# Shaping an antibody Fv against a ketosteroid isomerase-like protein

The target was a ketosteroid isomerase-like protein from the Terrabacteria group: MYTTATIAPNALADRLTAAISAADMATMREIYTQDAVIWHCTDAIEMSVDDLDNLLSAIGLVSSCTIDVHSRLITDVGFVQTQTNTYKLESGSEIVLRCALIVTVEEGLIARIDEYLDGSALAPLIEALPTE

The starting binder was an antibody Fv: VH: DVQLQESGPSLVKPSQTLSLTCSVTGDSVTKGKWSWIRKFPGNRLEYMGYVFLLDKTVYNPSLKSRISITRDTSKNQYYLDLNSVTTEDTATYYCANNGRQYWGQGTLVTVSA VL: DIVLTQSPATLSVTPGNSVSLSCRASQSISDFLHWYQQKSHESPRLLIKYASTLLSGIPSRFSGSGSGTDFTLSINSVETEDFGMYFCQQSLGLRFTFGGGTKLEIK

A model of the two together, with the target as the first chain:
């Protein structure tokens, strides 16, 4: 049972979505627990908030991101959200990721995201990063 | 608790390849970024590079043609190979975990004839 | 590449006095700046992440400030165990760099 002392899951989901779209890492650090984990189905890699910050900052250097939220279900432990992320690269290319996020919330903060997406769509975005 | 330990030769001759191993316990090298950093005799630190998501690597441009960082998840280790070393590569080499809260103790590698 | 310039190169201080160490970035790095301490024969120790967030276990006499291009590490009432090297490091994007360091030494 959620308590009324914590932020509503809808407001938290809105903050997360806006922060990812804007590459707003200050907000990202505010809405996650200290030991939060971001897991991706493609390689089973667990990322920390620091990993995500670095990745999103790198993506933001080469692209802009818009997110269309398709559905959101509030659960007993957080929320589930389906969405499409569209990345416009400086080259003019677009990369479209359709994602499902299963988010666990503890005391008004994100404790875990399990992200489901097609790895073949993700790979071009990773290849576009300035890793040389 | 996370522990990192560098191992490898302490003396390497010019033109040879410097190869170091970082052994990790308490965390998985599959997670996050796994870095190599070195400190030169003049107390200057250089971020050499790291391996991260999807085995992508990020290298310091000054080392790009000579450096390779790889990992072996079955041994929970990751590695540094630095080719064609010169005396300017004499340094203390550190491995560090994703958040850089945990570092190895460092290993001094001297490059001399 | 993002160049971090630390000043002064050496800072002499009497224990009990307060000091400030400067780190300047060649371009805006928002708050993607971190501070490390390294004492002789030790590995670097992360003190502050994201310009101002003090890591658990670091004494409260340490603080960080700044964003964009200008960053400061402050040590209020320097103690004898604080002497050593201090480095800033940026993490904007994927290619990380260190500053040249400031040596904090007893006056």
């Amino acid at each position: 049972m959620y308590t009324t002392a914590t932020i509503a899951p809808n407001a938290l989901a809105d903050r997360l979505t806006a922060a990812i779209s804007a590459a707003d890492m200050a907000t990202m650090r505010e809405i996650y627990t200290q030991d939060a984990v971001i897991w991706h189905c493609t390689d089973a890699i667990e990322m920390s908030v620091d990993d995500l910050d670095n990745l999103l900052s790198a993506i933001g250097l080469v692209s802009s991101c818009t997110i269309d939220v398709h559905s959101r279900l509030i659960t007993d432990v957080g929320f589930v959200q389906t969405q499409t992320n569209t990345y416009k690269l400086e080259s003019g290319s677009e990369i479209v990721l359709r994602c499902a996020l299963i988010v666990t919330v503890e005391e008004g903060l994100i404790a875990r995201i399990d992200e489901y997406l097609d790895g073949s769509a993700l790979a071009p975005l990773i290849e576009a990063l300035p890793t040389e | 608790d996370v522990q990192l330990q560098e191992s490898g030769p302490s003396l390497v001759k010019p033109s040879q390849t410097l190869s170091l191993t970082c052994s990790v316990t308490g965390d998985s090298v599959t997670k996050g970024k796994w870095s190599w950093i070195r400190k030169f005799p003049g107390n200057r630190l250089e971020y050499m590079g790291y391996v991260f998501l999807l085995d992508k690597t990020v290298y310091n441009p000054s080392l790009k043609s000579r450096i390779s960082i790889t990992r072996d998840t079955s041994k929970n280790q990751y590695y540094l190979d630095l080719n064609s070393v010169t005396t300017e590569d004499t340094a203390t080499y550190y491995c560090a975990n994703n958040g850089r809260q945990y570092w190895g103790q460092g290993t001094l590698v001297t490059v001399s004839a | 590449d993002i160049v971090l310039t630390q000043s002064p190169a050496t800072l002499s201080v009497t224990p009990g006095n307060s000091v400030s160490l400067s780190c300047r970035a060649s371009q805006s790095i928002s708050d993607f700046l971190h501070w490390y301490q390294q004492k002789s024969h030790e590995s670097p120790r992360l003190l502050i992440k994201y310009a101002s967030t003090l890591l658990s276990g670091i004494p409260s006499r340490f603080s960080g400030s700044g964003s964009g291009t200008d960053f400061t590490l402050s040590i209020n009432s320097v103690e004898t165990e604080d002497f050593g090297m201090y480095f800033c490091q940026q993490s904007l994007g994927l290619r990380f760099t260190f500053g040249g360091g400031t040596k904090l030494e007893i006056k």

The site combined an acidic loop around target D43 and E46, a helix running through D50 and A58, nearby M25 and R29, and the C-terminal stretch from I126 to E132. Binder residues are marked heavy or light, and numbering is sequential along each chain. All structures and outcomes here were computed, not measured, and real binding may differ.

## 1. Light K to R at position 49

Light K49, a framework residue, formed a salt bridge with target D50. The arginine variant was thought to leave the binder far less able to bind. It could not be placed reliably on the target, so no contacts explained the loss, but keeping the positive charge was apparently not enough.

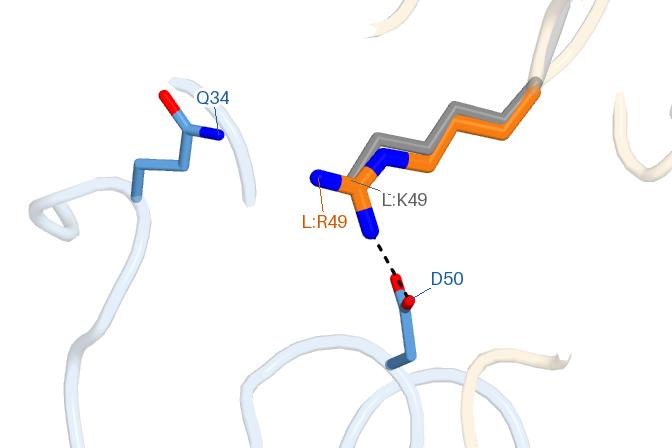
Light K to R at position 49 near target Q34 and D50, with the old side chain gray, the new one orange and target residues blue. Dashes in these pictures mark polar contacts in a single prediction; the text follows the consensus of the predictions, so the two can differ.

## 2. Light Y to L at position 50

Light Y50, in CDR-L2, lay against target R29 and D50 and hydrogen-bonded to D50 and D53. The leucine variant's affinity was estimated to be far lower than that of the running best, still the starting design. No dependable binding geometry emerged. Leucine lacks both the ring and the hydroxyl, and either loss could have mattered.

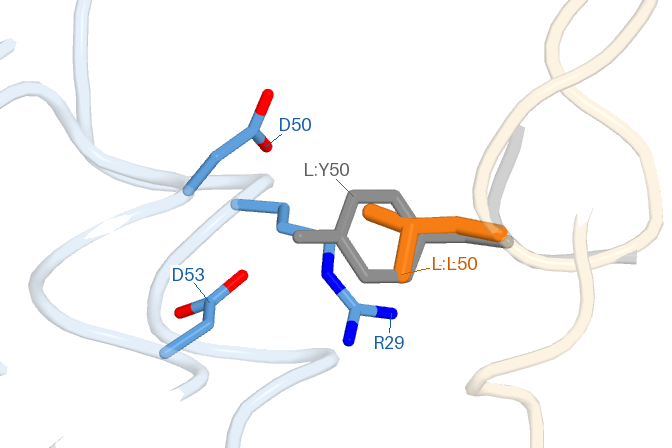
Light Y to L at position 50, laid onto the earlier pose, with target R29, D50 and D53.

## 3. Light R to K at position 95

Light R95, in CDR-L3, made a salt bridge with target E132. The swap to lysine likely left complex formation unaffected and was not kept. Lysine rested against target T131 and E132 without the bridge, and heavy N98 lost its hydrogen bond to target S48. Neither interaction appeared essential.

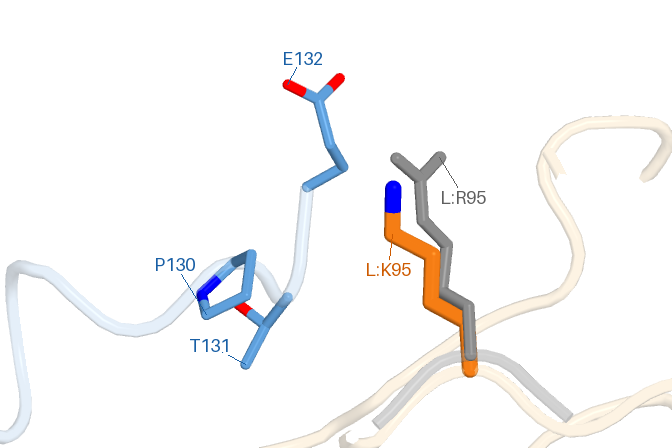
Light R to K at position 95, with target P130, T131 and E132.

## 4. Light Y to R at position 50

Arginine replaced light Y50, which had contacted target R29, D50 and D53. This variant was predicted to be much less able to bind, and its placement was too uncertain to read contacts from. A positive charge might suit the aspartates, but the target's own arginine sat in the same patch and may have opposed it.

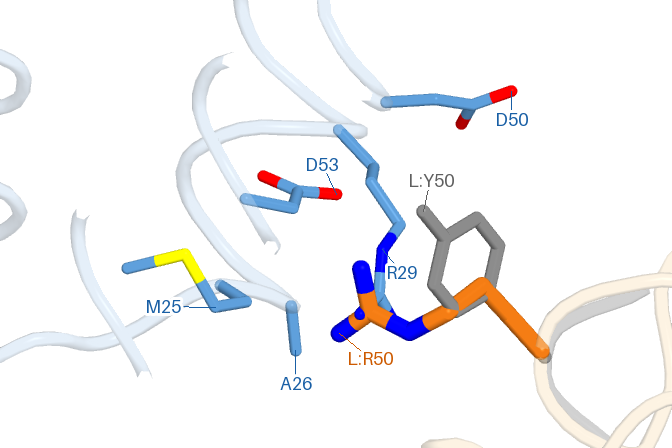
Light Y to R at position 50, laid onto the earlier pose, with target M25, A26, R29, D50 and D53.

## 5. Heavy T to P at position 57

Heavy T57, in CDR-H2, only grazed target T131. The proline variant's affinity was estimated to be higher than that of the starting design, and it became the running best.

Proline made no lasting target contact. Elsewhere, heavy T30 and G32 gained backbone-to-backbone hydrogen bonds with target E46, and heavy F52 settled against target M47. Heavy K33 stopped packing against target N54, heavy L54 left target D43, and heavy N98 lost its bond to target S48. Proline restricts the backbone, so it may have helped indirectly by changing how the heavy loops sat.

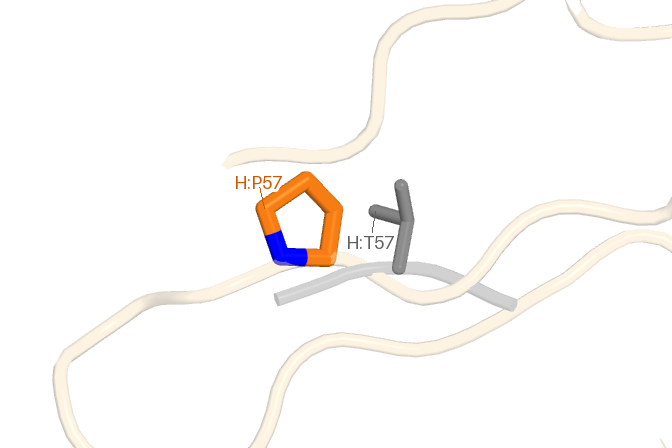
Heavy T to P at position 57, with no target residue close enough to draw.

## 6. Heavy L to V at position 53

Heavy L53, in CDR-H2, nestled against target I45, L122 and I126. Shortening it to valine likely made little difference to complex formation, and leucine stayed. Valine only brushed target D43, M47 and I126, and light G93 lost a backbone hydrogen bond to target N54. New packing of heavy L54 against target D43 and light L94 against target N54 may have compensated.

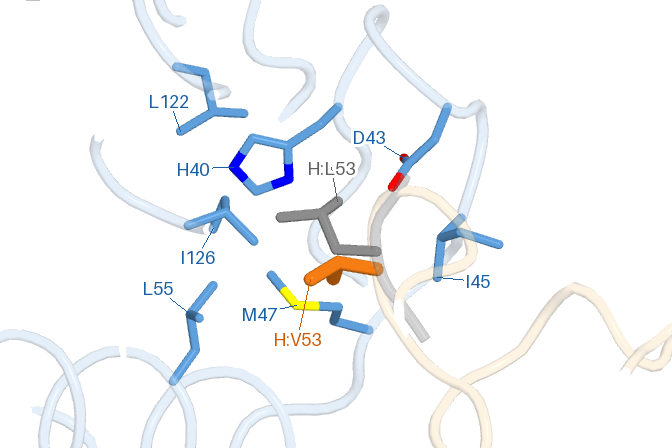
Heavy L to V at position 53, with target residues including D43, I45, M47, L122 and I126.

## 7. Light Y to R at position 50, alongside heavy P57

In the running best, light Y50 lay against target R29 and D50 and hydrogen-bonded to D50. Arginine was again thought to leave the binder far less able to bind. This time contacts could be read: it formed a salt bridge with target D53 but also pressed against target R29, while light G93 lost its bond to target N54. Repulsion between the arginines plausibly outweighed the new bridge.

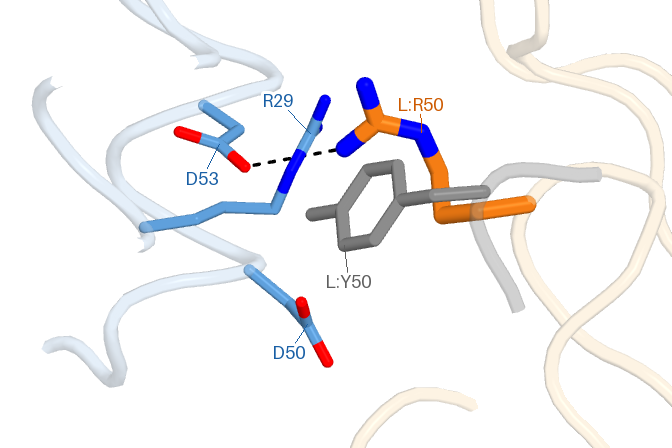
Light Y to R at position 50, with target R29, D50 and D53.

## 8. Light L to F at position 92

Light L92, in CDR-L3, scarcely reached target S57. The phenylalanine variant's affinity was estimated to be lower than that of the running best.

The ring met target S57 and L61, heavy L54 touched target D43, and heavy N98 bonded to target D51. However, heavy T30 and G32 lost their backbone bonds to target E46, and heavy F52 left target M47. Better local packing may have cost the heavy chain its fit.

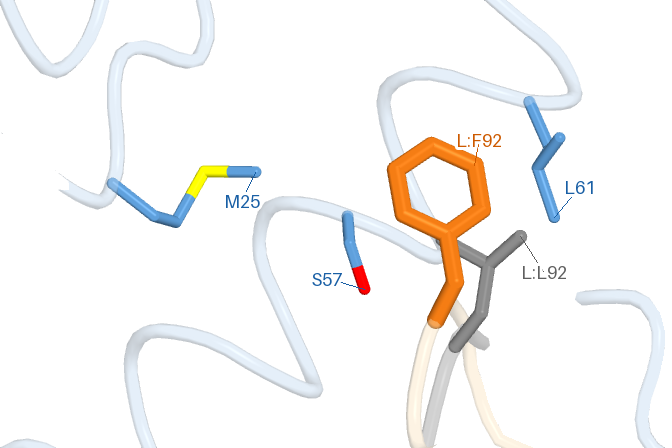
Light L to F at position 92, with target M25, S57 and L61.

## 9. Heavy G to M at position 32

Heavy G32, in CDR-H1, shared a backbone hydrogen bond with target E46. Methionine likely left complex formation about the same and was not carried forward.

The new side chain lay against target I45, M47 and D51. Heavy K33 and L54 gained packing, and heavy F52 traded target M47 for L129. The backbone bonds from heavy positions 30 and 32 disappeared, so added packing seemed to balance lost hydrogen bonding.

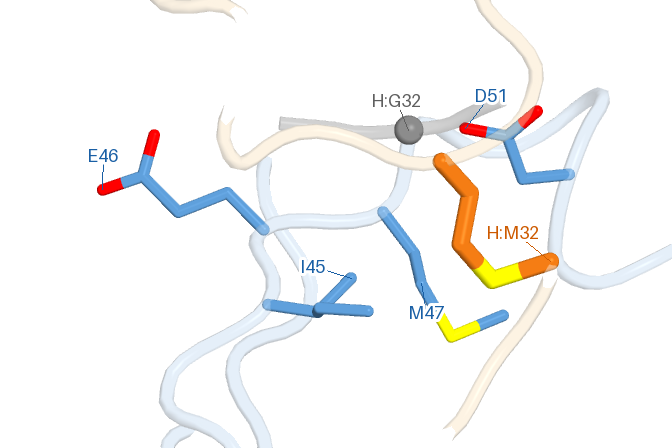
Heavy G to M at position 32, with target I45, E46, M47 and D51.

## 10. Heavy K to S at position 56

Heavy K56, in CDR-H2, leaned on target I126 and formed a salt bridge with E127. The serine variant was predicted to be less able to bind. Serine held no steady contact, and light G93 lost its bond to target N54, although heavy L53 and L54 gained packing. Lysine probably suited this spot by offering both a long nonpolar stem and a charged tip.

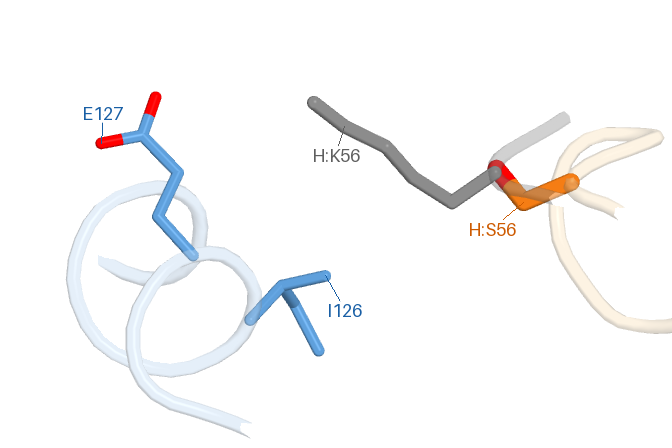
Heavy K to S at position 56, with target I126 and E127.

## 11. Light S to Y at position 91

Light S91, in CDR-L3, hydrogen-bonded through its backbone to target N54. With tyrosine there, estimated affinity fell below that of the running best. The bond survived and the ring added packing against the same asparagine, so the contacts did not explain the decline.

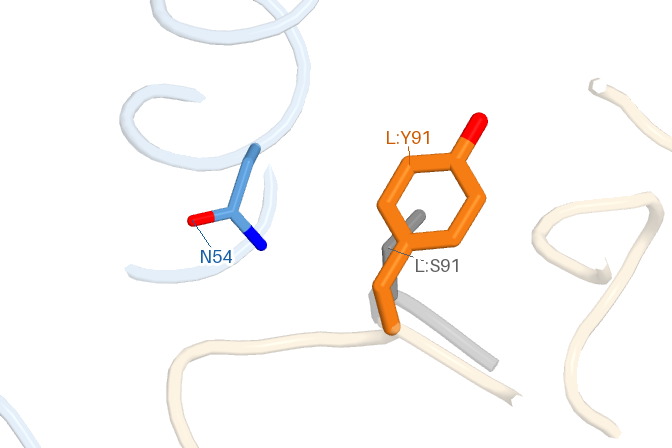
Light S to Y at position 91, with target N54.

## 12. Light L to F at position 94

Light L94, in CDR-L3, sat against target A58 and L129. The swap to phenylalanine likely disfavored complex formation. The ring kept those partners and reached target P130, while heavy K33 regained packing against target N54. Nothing in these contacts accounted for the loss, though a flat ring may have fitted less comfortably than leucine.

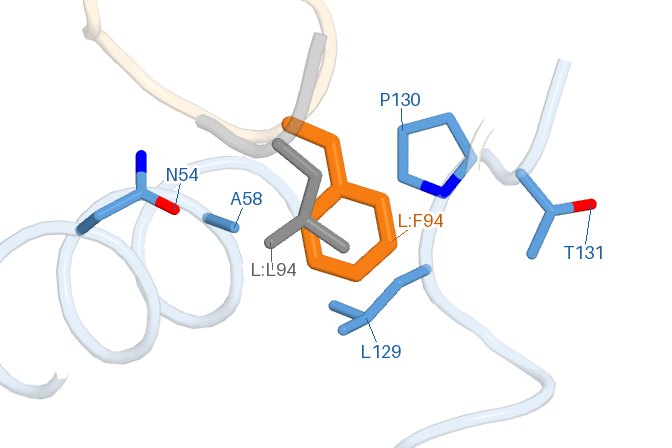
Light L to F at position 94, with target N54, A58, L129, P130 and T131.

## 13. Heavy K to Y at position 33

Heavy K33, in CDR-H1, made a salt bridge with target D51 and a hydrogen bond to N54. The tyrosine variant was thought to leave the binder far better able to bind. It became the running best, retaining heavy P57.

Tyrosine hydrogen-bonded to target D43 and packed against I45, M47 and D51. Heavy F52 gained target L55, heavy L53 exchanged target I45 for D43 and M47, and heavy K31 lost its packing and salt bridge with target E46. A ring with a polar tip probably matched this mixed nonpolar and acidic surface better than lysine did.

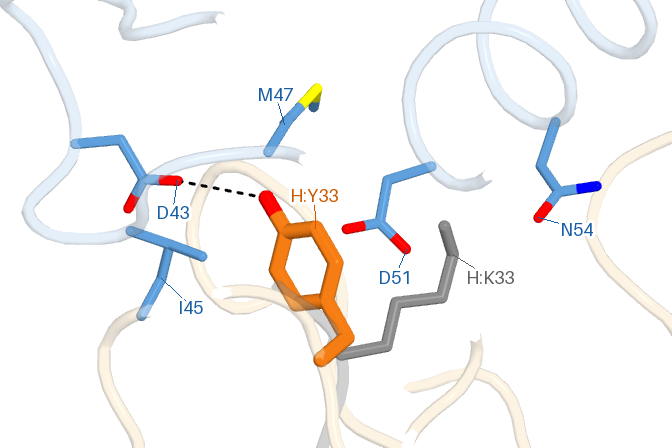
Heavy K to Y at position 33, with target D43, I45, M47, D51 and N54.

## 14. Light R to Q at position 95

Light R95 now rested against target T131 and E132 without a salt bridge. The glutamine variant's affinity was estimated to be close to that of the running best, which stayed in place. Glutamine kept only the contact with target T131, suggesting that positive charge contributed little here.

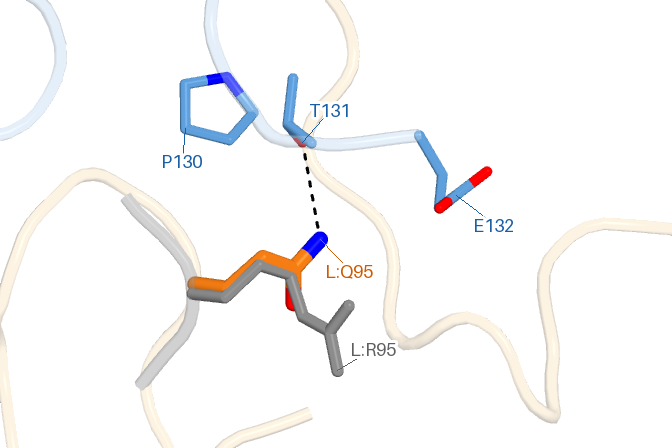
Light R to Q at position 95, with target P130, T131 and E132.

## 15. Light Y to F at position 50

Light Y50 lay against target R29 and hydrogen-bonded to D50 and D53. The swap to phenylalanine likely disfavored complex formation strongly, and no trustworthy arrangement of the complex was found. Since only the hydroxyl was removed, its bonds to the aspartates were probably central, a reading that also fitted the leucine and arginine variants.

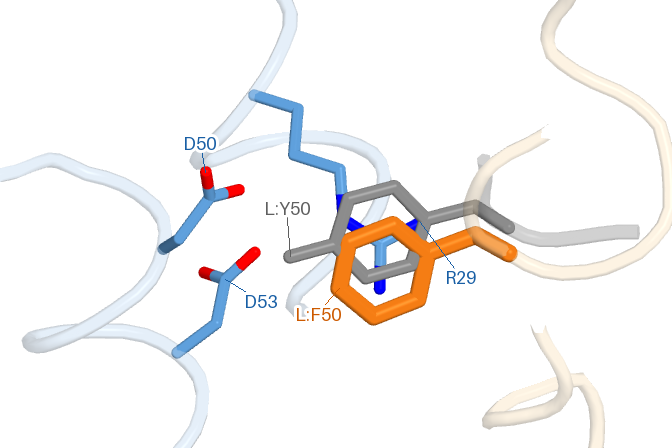
Light Y to F at position 50, laid onto the earlier pose, with target R29, D50 and D53.

## 16. Heavy K to R at position 31

Heavy K31, in CDR-H1, by now made only glancing contact with target E46. The arginine variant was expected to be about as able to bind and was not kept. Arginine restored a salt bridge to that glutamate, but competition from water may have left the pair worth little.

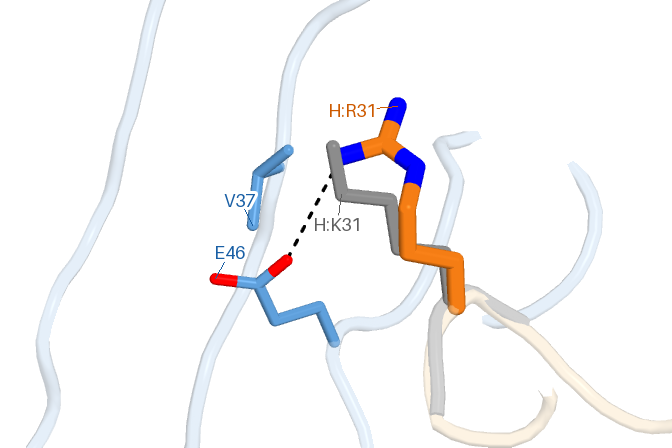
Heavy K to R at position 31, with target V37 and E46.

## 17. Light R to Y at position 95

Tyrosine replaced light R95, which touched target T131 and E132. Estimated affinity stayed near that of the running best, and arginine remained. Tyrosine kept the same partners, heavy K56 gained hydrogen bonds to the backbone of target E127 and L129, and heavy L53 left target L55. As with lysine and glutamine, the position appeared tolerant.

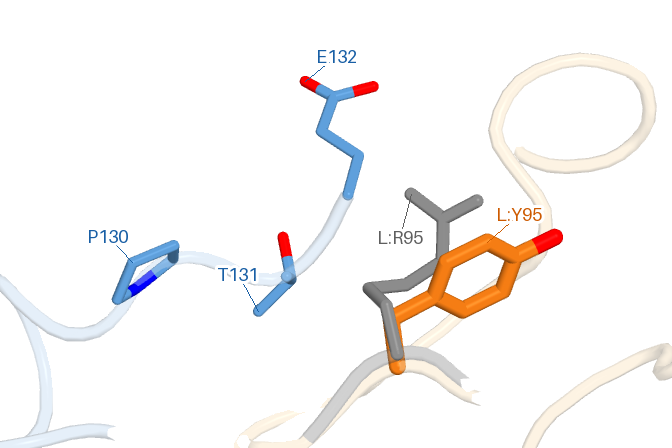
Light R to Y at position 95, with target P130, T131 and E132.

## The best design and what the target wants

The best design carried two heavy-chain swaps, T to P at position 57 and K to Y at position 33. It was predicted to bind far better than the start, with a confidently modelled interface.

Its sequence was: VH: DVQLQESGPSLVKPSQTLSLTCSVTGDSVTKGYWSWIRKFPGNRLEYMGYVFLLDKPVYNPSLKSRISITRDTSKNQYYLDLNSVTTEDTATYYCANNGRQYWGQGTLVTVSA VL: DIVLTQSPATLSVTPGNSVSLSCRASQSISDFLHWYQQKSHESPRLLIKYASTLLSGIPSRFSGSGSGTDFTLSINSVETEDFGMYFCQQSLGLRFTFGGGTKLEIK

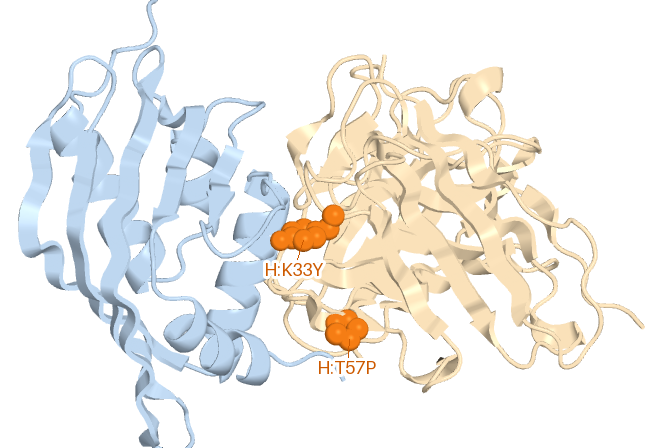
The whole final complex, with the target pale blue, the binder pale orange, and heavy Y33 and P57 as orange spheres.

On the heavy chain, the predictions favored tyrosine at position 33, covering target I45 and M47 while bonding to D43, and proline at 57, which apparently acted indirectly. The tyrosine was tested only with that proline present. Lysine was preferred to serine at heavy 56, probably because it spanned target I126 and E127.

On the light chain, they favored keeping K49 opposite target D50 and Y50, with its hydroxyl, beside target R29, D50 and D53. The swaps to avoid were arginine at either position, leucine or phenylalanine at light 50, and the aromatic replacements tried at light 91, 92 and 94, which added contacts yet lowered predicted binding. Light 95 and heavy 31, 32 and 53 accepted the swaps tried without clear gain or loss.